Biochemist: The target is a UPF0033 domain-containing protein from Bacillota: MEIDVRGLSCPIPVIRTKAAVEKGEKSLLIMGDTEVARENVAKYLKGAGFSIVDNGVENGVWCIKAEK

The starting antibody Fv, with heavy (HC) and light (LC) chains each numbered sequentially, is: VH: QVQLPESGPRLVKPSETLSLTCSVSGESIIGDTLGWTWIRQHPGKGLEWIGNIYLNGVAEYSPSLKTRLTISIDTSKNQFYLRLNSATAADTAVYYCARIYYLDYDSDHWGFGMDVWGQGTTVTVSS VL: DIVMTQSPLSLPVTPGEPASISCRSSQSLQASDGDNFLDWYLQKPGQSPQLLIYLASNRFSGVPDRFSGSGSGTYFTLKISRVEAEDVGVYYCMQTLSDPHTFGQGTKVEIK

Folding the sequences together gives this model.
């Protein structure tokens, strides 16, 4: 499932990620544009039992790939 | 049952640091909450967002205060903190802490809000 | 910054009559999924603010059904179908879509 949280204030990026996890999604690709949101989303996913497969930044846009 | 008493000095001299504590009782500060916030209200004025602290220890700050502002969390004491350097009379306000919590209105949509607030503490910055 | 403008700033009411408060934002508060990140808070005299409405139209737990929120984009309304004496205080709209989070100036509701 792909989730675009660019331009959104915290804590919205985590809320959108949590909504997908609560619906039973086990493979997520999230992209955003603030470091605070990147750290919060990564922390949430690890606590929810996901493995972070990729976590990178290119041109001010971060992308997290996570699988459970 | 969750309570958020604010504490700290009521009088702060200009140029000194304004320091406040929010003590979380009735639940763990790292429980099932999104984060914690500080809000202030100047005399006779409306509400102003100061900043948020998240469970990972990362903070966000209002741009107007960012250069003077530190918000931090101590999970072992179940507390979070506000530190505002170089206080001026413009920092005189009632300071509130509040909980940022998940609010589910249907299975596809999640919201959030400040569902629990402290009682507020008045801080005066004056000679 | 997103500027939130409330109207009216003062609203004297007679108990039992309806009341309506508007909130306009300088930018759309609607996210790409359609949710509007606009909340309403009430601060009763001498008390801390309390959450009434989140995501423009959803009543927080325990809020009486005489309170309703509506609107989308840049214009939002809070309605009280029948004002009671305990409803006096200052009502604030708040946007949480963009940093910094911002409040309206407040609408003081009082019994005339």
């Amino acid at each position: 499932m792909e989730i675009d949280v660019r331009g959104l204030s915290c804590p919205i990026p985590v809320i959108r990620t949590k909504a997908a996890v609560e619906k039973g999604e086990k493979s997520l690709l999230i992209m955003g544009d603030t470091e605070v949101a990147r750290e919060n989303v990564a922390k949430y996913l690890k606590g929810a039992g996901f493995s972070i497969v990729d976590n990178g930044v290119e041109n001010g846009v971060w992308c997290i790939k996570a699988e459970k | 049952q969750v309570q958020l008493p604010e504490s700290g000095p009521r009088l702060v001299k200009p140029s000194e640091t304004l320091s406040l504590t929010c003590s979380v009782s009735g639940e763990s500060i790292i429980g099932d909450t999104l984060g914690w916030t500080w809000i202030r209200q100047h005399p006779g004025k409306g509400l102003e967002w100061i900043g948020n602290i998240y469970l990972n220890g990362v903070a966000e700050y209002s741009p107007s205060l960012k250069t003077r502002l530190t918000i931090s969390i101590d999970t072992s004491k179940n507390q979070f903190y506000l530190r505002l350097n170089s206080a001026t009379a413009a920092d005189t306000a009632v300071y509130y802490c509040a909980r940022i919590y998940y609010l589910d209105y249907d299975s596809d949509h999640w919201g959030f809000g400040m569902d629990v607030w402290g009682q507020g503490t008045t801080v005066t910055v004056s000679s | 910054d997103i500027v939130m403008t409330q109207s009216p700033l003062s609203l004297p009411v007679t108990p039992g009559e309806p009341a309506s408060i508007s909130c306009r934002s300088s930018q759309s508060l609607q996210a790409s999924d359609g949710d509007n990140f606009l909340d309403w808070y009430l601060q009763k005299p001498g008390q801390s603010p309390q959450l009434l409405i989140y995501l423009a139209s959803n009543r927080f737990s325990g809020v009486p059904d005489r309170f309703s929120g509506s609107g989308s984009g840049t214009y939002f309304t809070l309605k009280i179908s029948r004002v009671e004496a305990e409803d006096v205080g200052v009502y604030y709209c708040m946007q949480t879509l963009s940093d910094p989070h911002t409040f309206g100036q407040g609408t003081k509701v009082e019994i005339k």

Structural biologist: The structures and outcomes here are computed predictions, plausible but unverified by measurement.

Biochemist: Does LC H101K make this binder stickier to the target?

Structural biologist: Yes, it is predicted to be stickier. In CDR-L3, lysine keeps histidine's hydrogen bonds to target S9 and the C10 backbone, and its flexible, charged donor may suit that loop better. LC D33 also gains packing against target R16. This mutant becomes the reference.

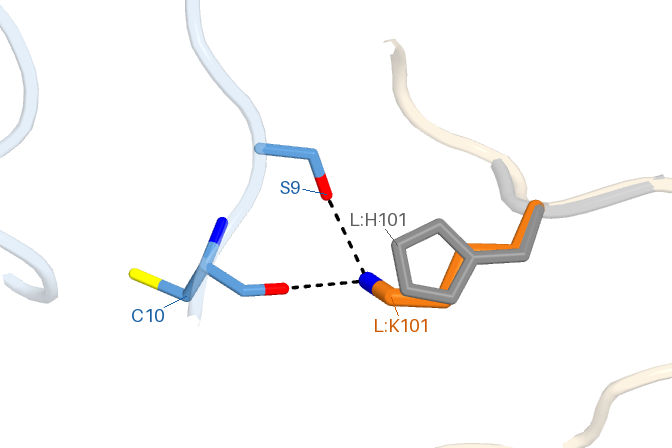
LC H101K beside target S9 and C10, with the old side chain gray, the new one orange and the target blue. The close-ups each come from a single predicted structure, whose polar contacts are dashed; a bond that most other predictions lack is treated as absent in the text.

Biochemist: Do HC F112Y and LC F37V together damage the interface?

Structural biologist: Yes, binding likely suffers. HC 112, in CDR-H3, keeps target P11 but trades I12 for I15, while the small valine in CDR-L1 hardly reaches I12. Uncovering that hydrophobic residue may be the cost.

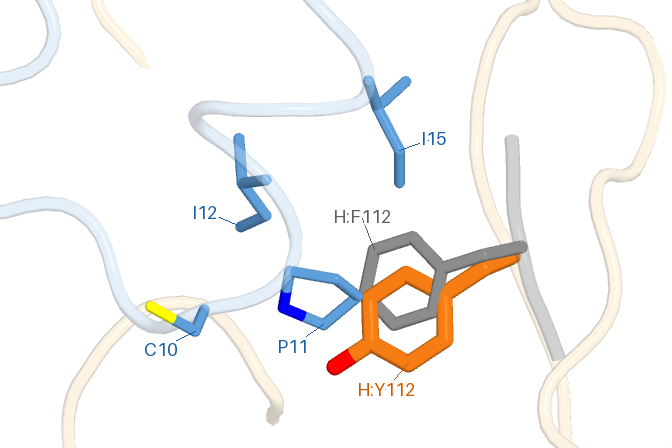
HC F112Y with target C10, P11, I12 and I15.

Biochemist: Does HC E60I reduce binding?

Structural biologist: No, predicted binding holds. This CDR-H2 glutamate only grazes target S9 and C10. Isoleucine packs against target V36, but HC Y54 leaves V36 and N40 for P11, so the changes may cancel. The reference stays.

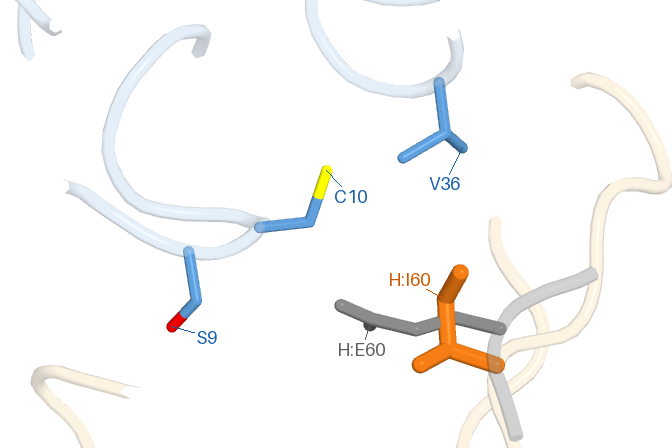
HC E60I with target S9, C10 and V36.

Biochemist: Does HC G111F improve or worsen binding?

Structural biologist: It worsens it in the model. Both residues merely brush target I15, so the ring adds little contact. Perhaps CDR-H3 needs glycine's flexibility or small size here.

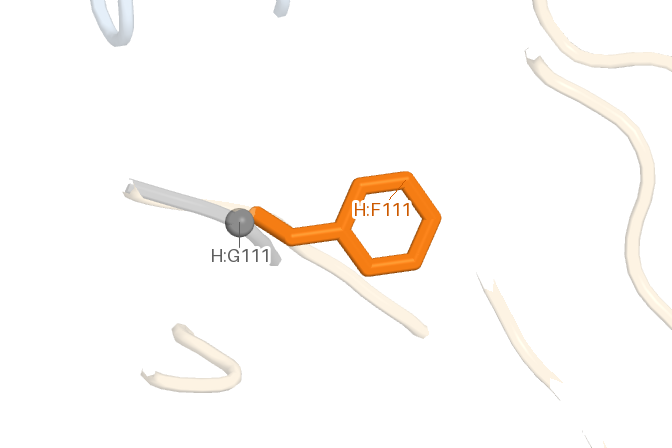
HC G111F, with no target residue close enough to be drawn.

Biochemist: Tell me whether HC E60Y leaves binding better or worse than the reference.

Structural biologist: Far worse, by prediction. Tyrosine goes well beyond glutamate's light touch, packing against target C10 and V36 and hydrogen-bonding to N40. But HC Y54 loses V36 and N40, and HC V58 loses V36, suggesting that the ring crowds out its neighbors.

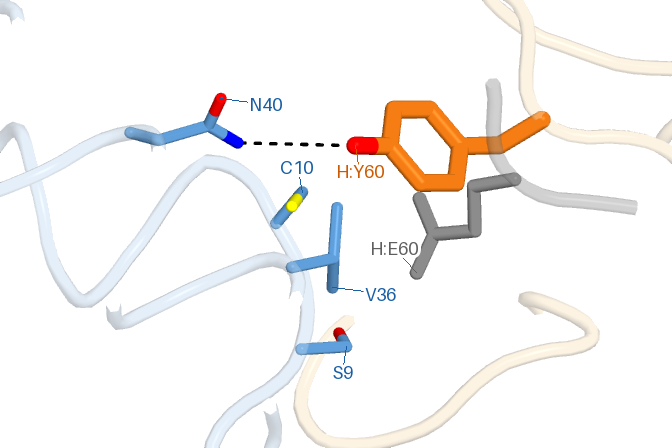
HC E60Y with target S9, C10, V36 and N40.

Biochemist: Are HC E60R and HC S107M likely to make the binder stickier?

Structural biologist: No, likely less sticky. Arginine makes no lasting target contact, and CDR-H3 position 107 has none before or after. HC Y54 again leaves target V36 and N40, but it also does so in the neutral E60I mutant, so the cause is unclear.

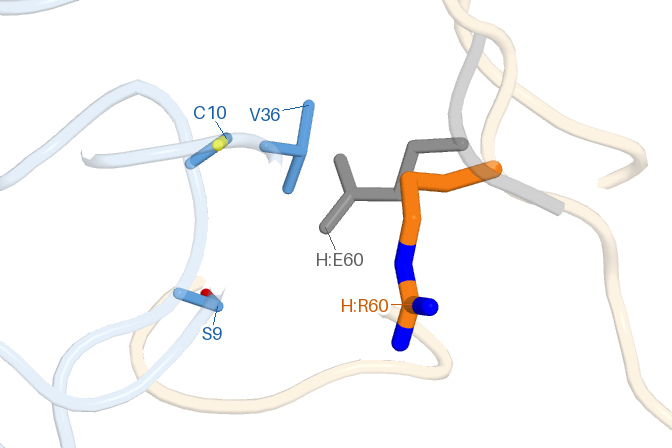
HC E60R with target S9, C10 and V36.

Biochemist: Does HC F112Y alone make it stickier?

Structural biologist: No, it is modelled as about equally sticky, and the reference stands. The ring again holds target P11 and swaps I12 for I15. Since the hydroxyl is tolerated, LC F37V probably accounts for the earlier pair's loss.

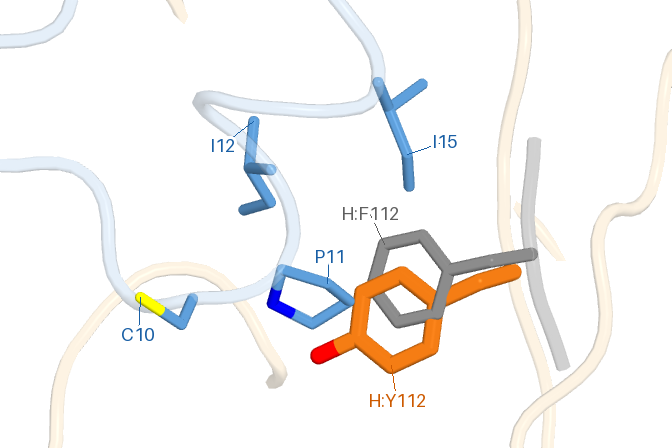
HC F112Y with target C10, P11, I12 and I15.

Biochemist: Would HC E60H with LC D35E damage the interface?

Structural biologist: Yes, binding likely suffers badly. In the reference, LC D35 of CDR-L1 forms a salt bridge with target R16, and HC E60 skims S9 and C10. The mutant cannot be placed reliably, so there are no new contacts to explain the drop.

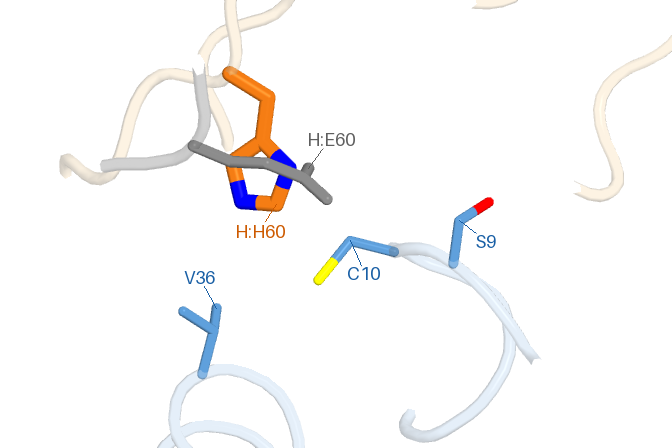
HC E60H with target S9, C10 and V36.

Biochemist: Do HC Y102E and LC L97I reduce binding?

Structural biologist: No, they increase predicted binding. In CDR-H3, glutamate keeps tyrosine's packing against target K18 and adds a salt bridge to it. In CDR-L3, isoleucine keeps the backbone-to-backbone hydrogen bond with target S9 and adds packing against L8. Either could help, and both enter the reference.

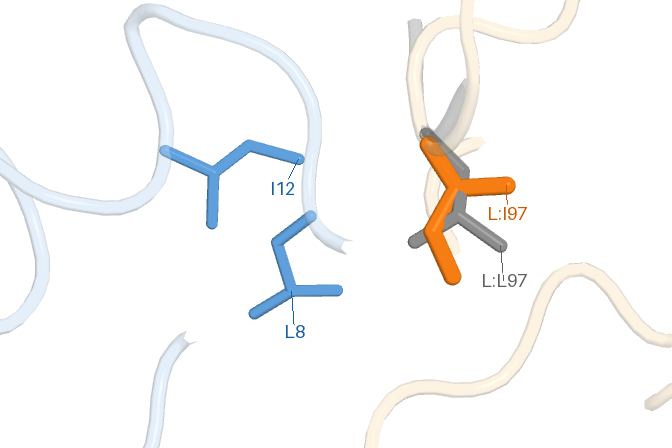
LC L97I with target L8 and I12.

Biochemist: Can you tell me whether HC Y54W improves or worsens binding?

Structural biologist: It is expected to worsen it. The CDR-H2 tyrosine lies against target C10 and V36, whereas tryptophan covers C10 and P11. The larger ring may fit less well, and packing against target K23 and R16 also slips elsewhere.

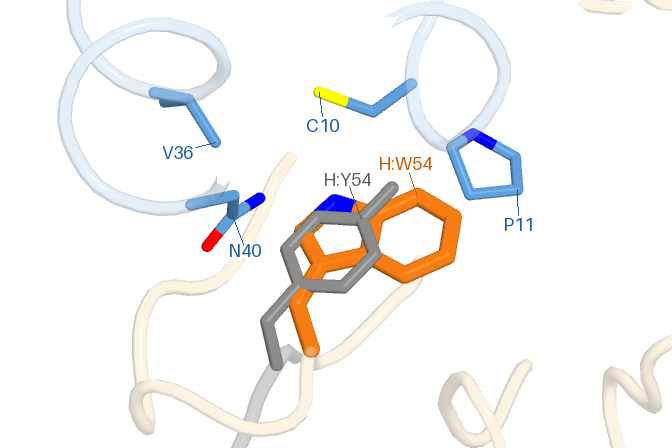
HC Y54W with target C10, P11, V36 and N40.

Biochemist: Do HC L34F and LC F37W leave binding better or worse than the reference?

Structural biologist: Worse, the model says. HC 34, in CDR-H1, keeps target I15 but loses P11, while LC 37 keeps I12 but loses R16. Both grow yet reach fewer residues, hinting that one or both are too bulky.

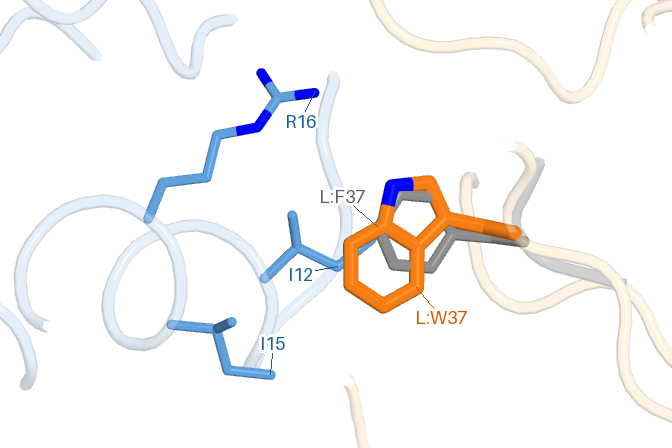
LC F37W with target I12, I15 and R16.

Biochemist: Is HC E60Y plus LC D99Y likely to make it stickier?

Structural biologist: No, likely far less sticky. LC D99 of CDR-L3 hydrogen-bonds to target S9 in the reference, with HC E60 nearby, but the mutant has no dependable modelled arrangement. E60Y is very costly alone, so D99Y's share is unknown.

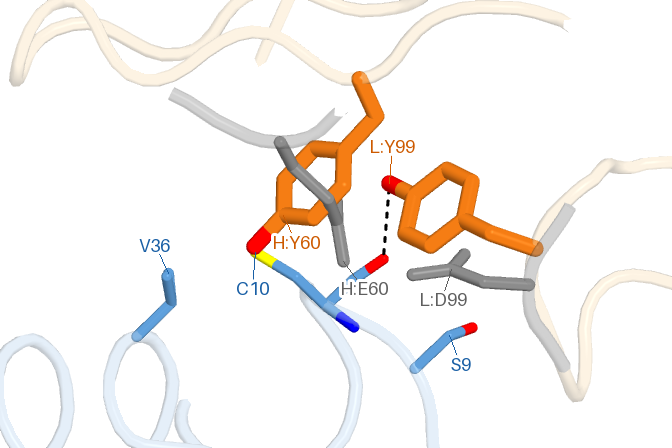
LC D99Y and HC E60Y with target S9, C10 and V36.

Biochemist: Do HC N56G and LC T96V make it stickier?

Structural biologist: Yes, stickier by prediction. The CDR-H2 asparagine hydrogen-bonds to target N40 and packs against K43; glycine instead bonds to K43 through its backbone. In CDR-L3, threonine's faint contact with target S9 and I12 gives way to a backbone hydrogen bond from valine to S9. LC I97 gains one too, while LC D99 loses its bond to S9. The loops may be seating more closely, though neither edit can be credited alone. Both join the reference.

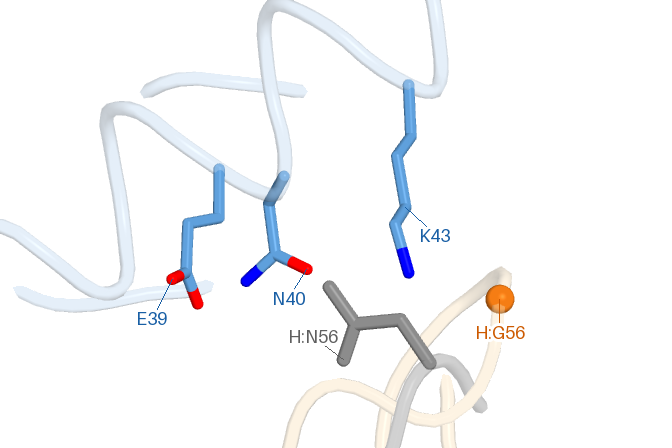
HC N56G with target E39, N40 and K43.

Biochemist: Would you be able to tell me whether LC D99T damages the interface?

Structural biologist: No, it likely benefits binding, and it is carried forward. Both side chains just graze target S9, and HC W110 gains packing against target A19. Shedding a charge that has lost its hydrogen bond may help, but the local contacts don't explain the gain.

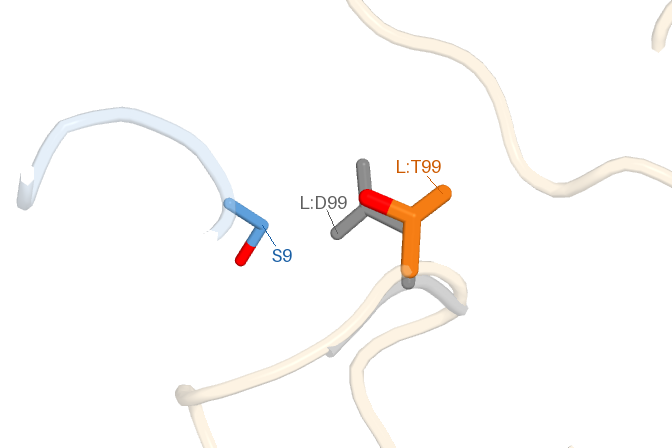
LC D99T with target S9.

Biochemist: Do LC I97M and LC K101I reduce binding?

Structural biologist: Yes, they reduce computed binding. Methionine keeps target L8 but only one of two backbone bonds to S9. Isoleucine's side chain cannot replace lysine's hydrogen bonds to target S9 and C10. LC V96 and S98 also let go of S9, and new bonds from LC T99 apparently don't compensate.

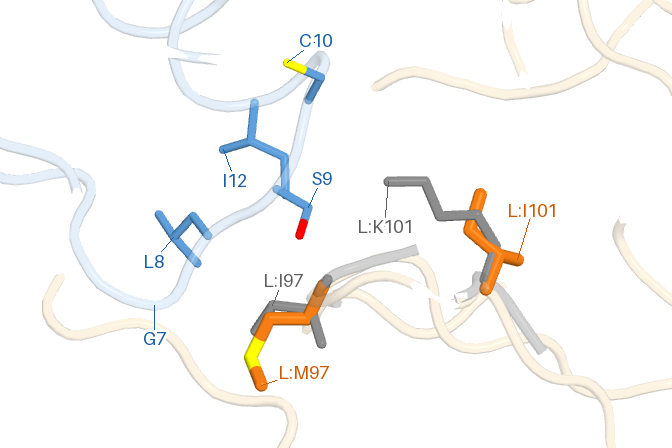
LC I97M and LC K101I with target G7, L8, S9, C10 and I12.

Biochemist: Do LC A31S and LC T99L improve or worsen binding?

Structural biologist: They are predicted to worsen it. CDR-L1 position 31 goes from grazing target L8 to hydrogen-bonding with R16, and leucine packs against S9, which threonine only brushes. However, LC S98 loses its backbone bond to target S9 and HC L55 loses target Y44, which may outweigh those gains.

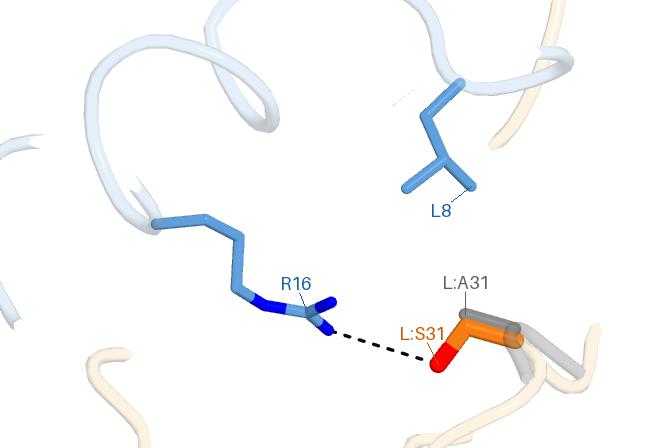
LC A31S with target L8 and R16.

Biochemist: Which design comes out best overall?

Structural biologist: The one carrying HC N56G and Y102E with LC T96V, L97I, D99T and H101K. It is predicted to bind far better than the start, with a confidently modelled interface: VH: QVQLPESGPRLVKPSETLSLTCSVSGESIIGDTLGWTWIRQHPGKGLEWIGNIYLGGVAEYSPSLKTRLTISIDTSKNQFYLRLNSATAADTAVYYCARIYELDYDSDHWGFGMDVWGQGTTVTVSS VL: DIVMTQSPLSLPVTPGEPASISCRSSQSLQASDGDNFLDWYLQKPGQSPQLLIYLASNRFSGVPDRFSGSGSGTYFTLKISRVEAEDVGVYYCMQVISTPKTFGQGTKVEIK

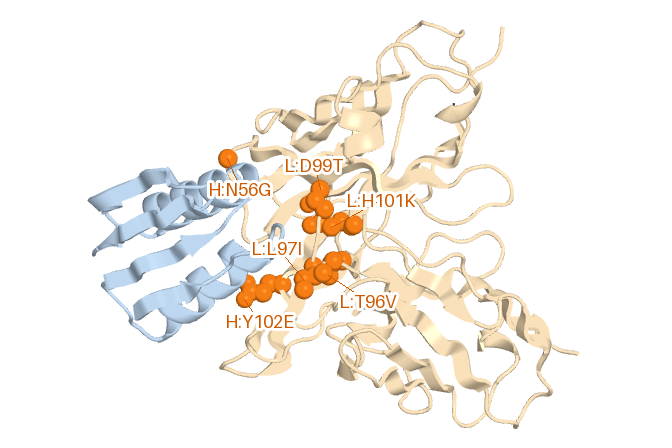
The final complex, with the target pale blue, the binder pale orange and side chains that differ from the start as orange spheres.

Biochemist: What does this target want from a binder?

Structural biologist: The predictions favor hydrogen bonds to its S9 and C10 loop, from the LC 96 to 98 backbone and a lysine at LC 101, with isoleucine at LC 97 against target L8 and threonine preferred to aspartate at LC 99.

Target P11, I12 and I15 take hydrophobic cover from HC L34, HC F112 and LC F37, with HC W110 lying along the helix. Acids meet the target's basic residues: LC D33 and D35 at R16, HC E102 at K18 and HC D108 at K23. HC Y54, L55, G56 and V58 line the target helix spanning V36 to Y44.

The predictions discourage rings at HC 60 and 111, tryptophan at HC 54 and, probably, shrinking LC F37. They also warn against new contacts that come at the expense of neighboring ones.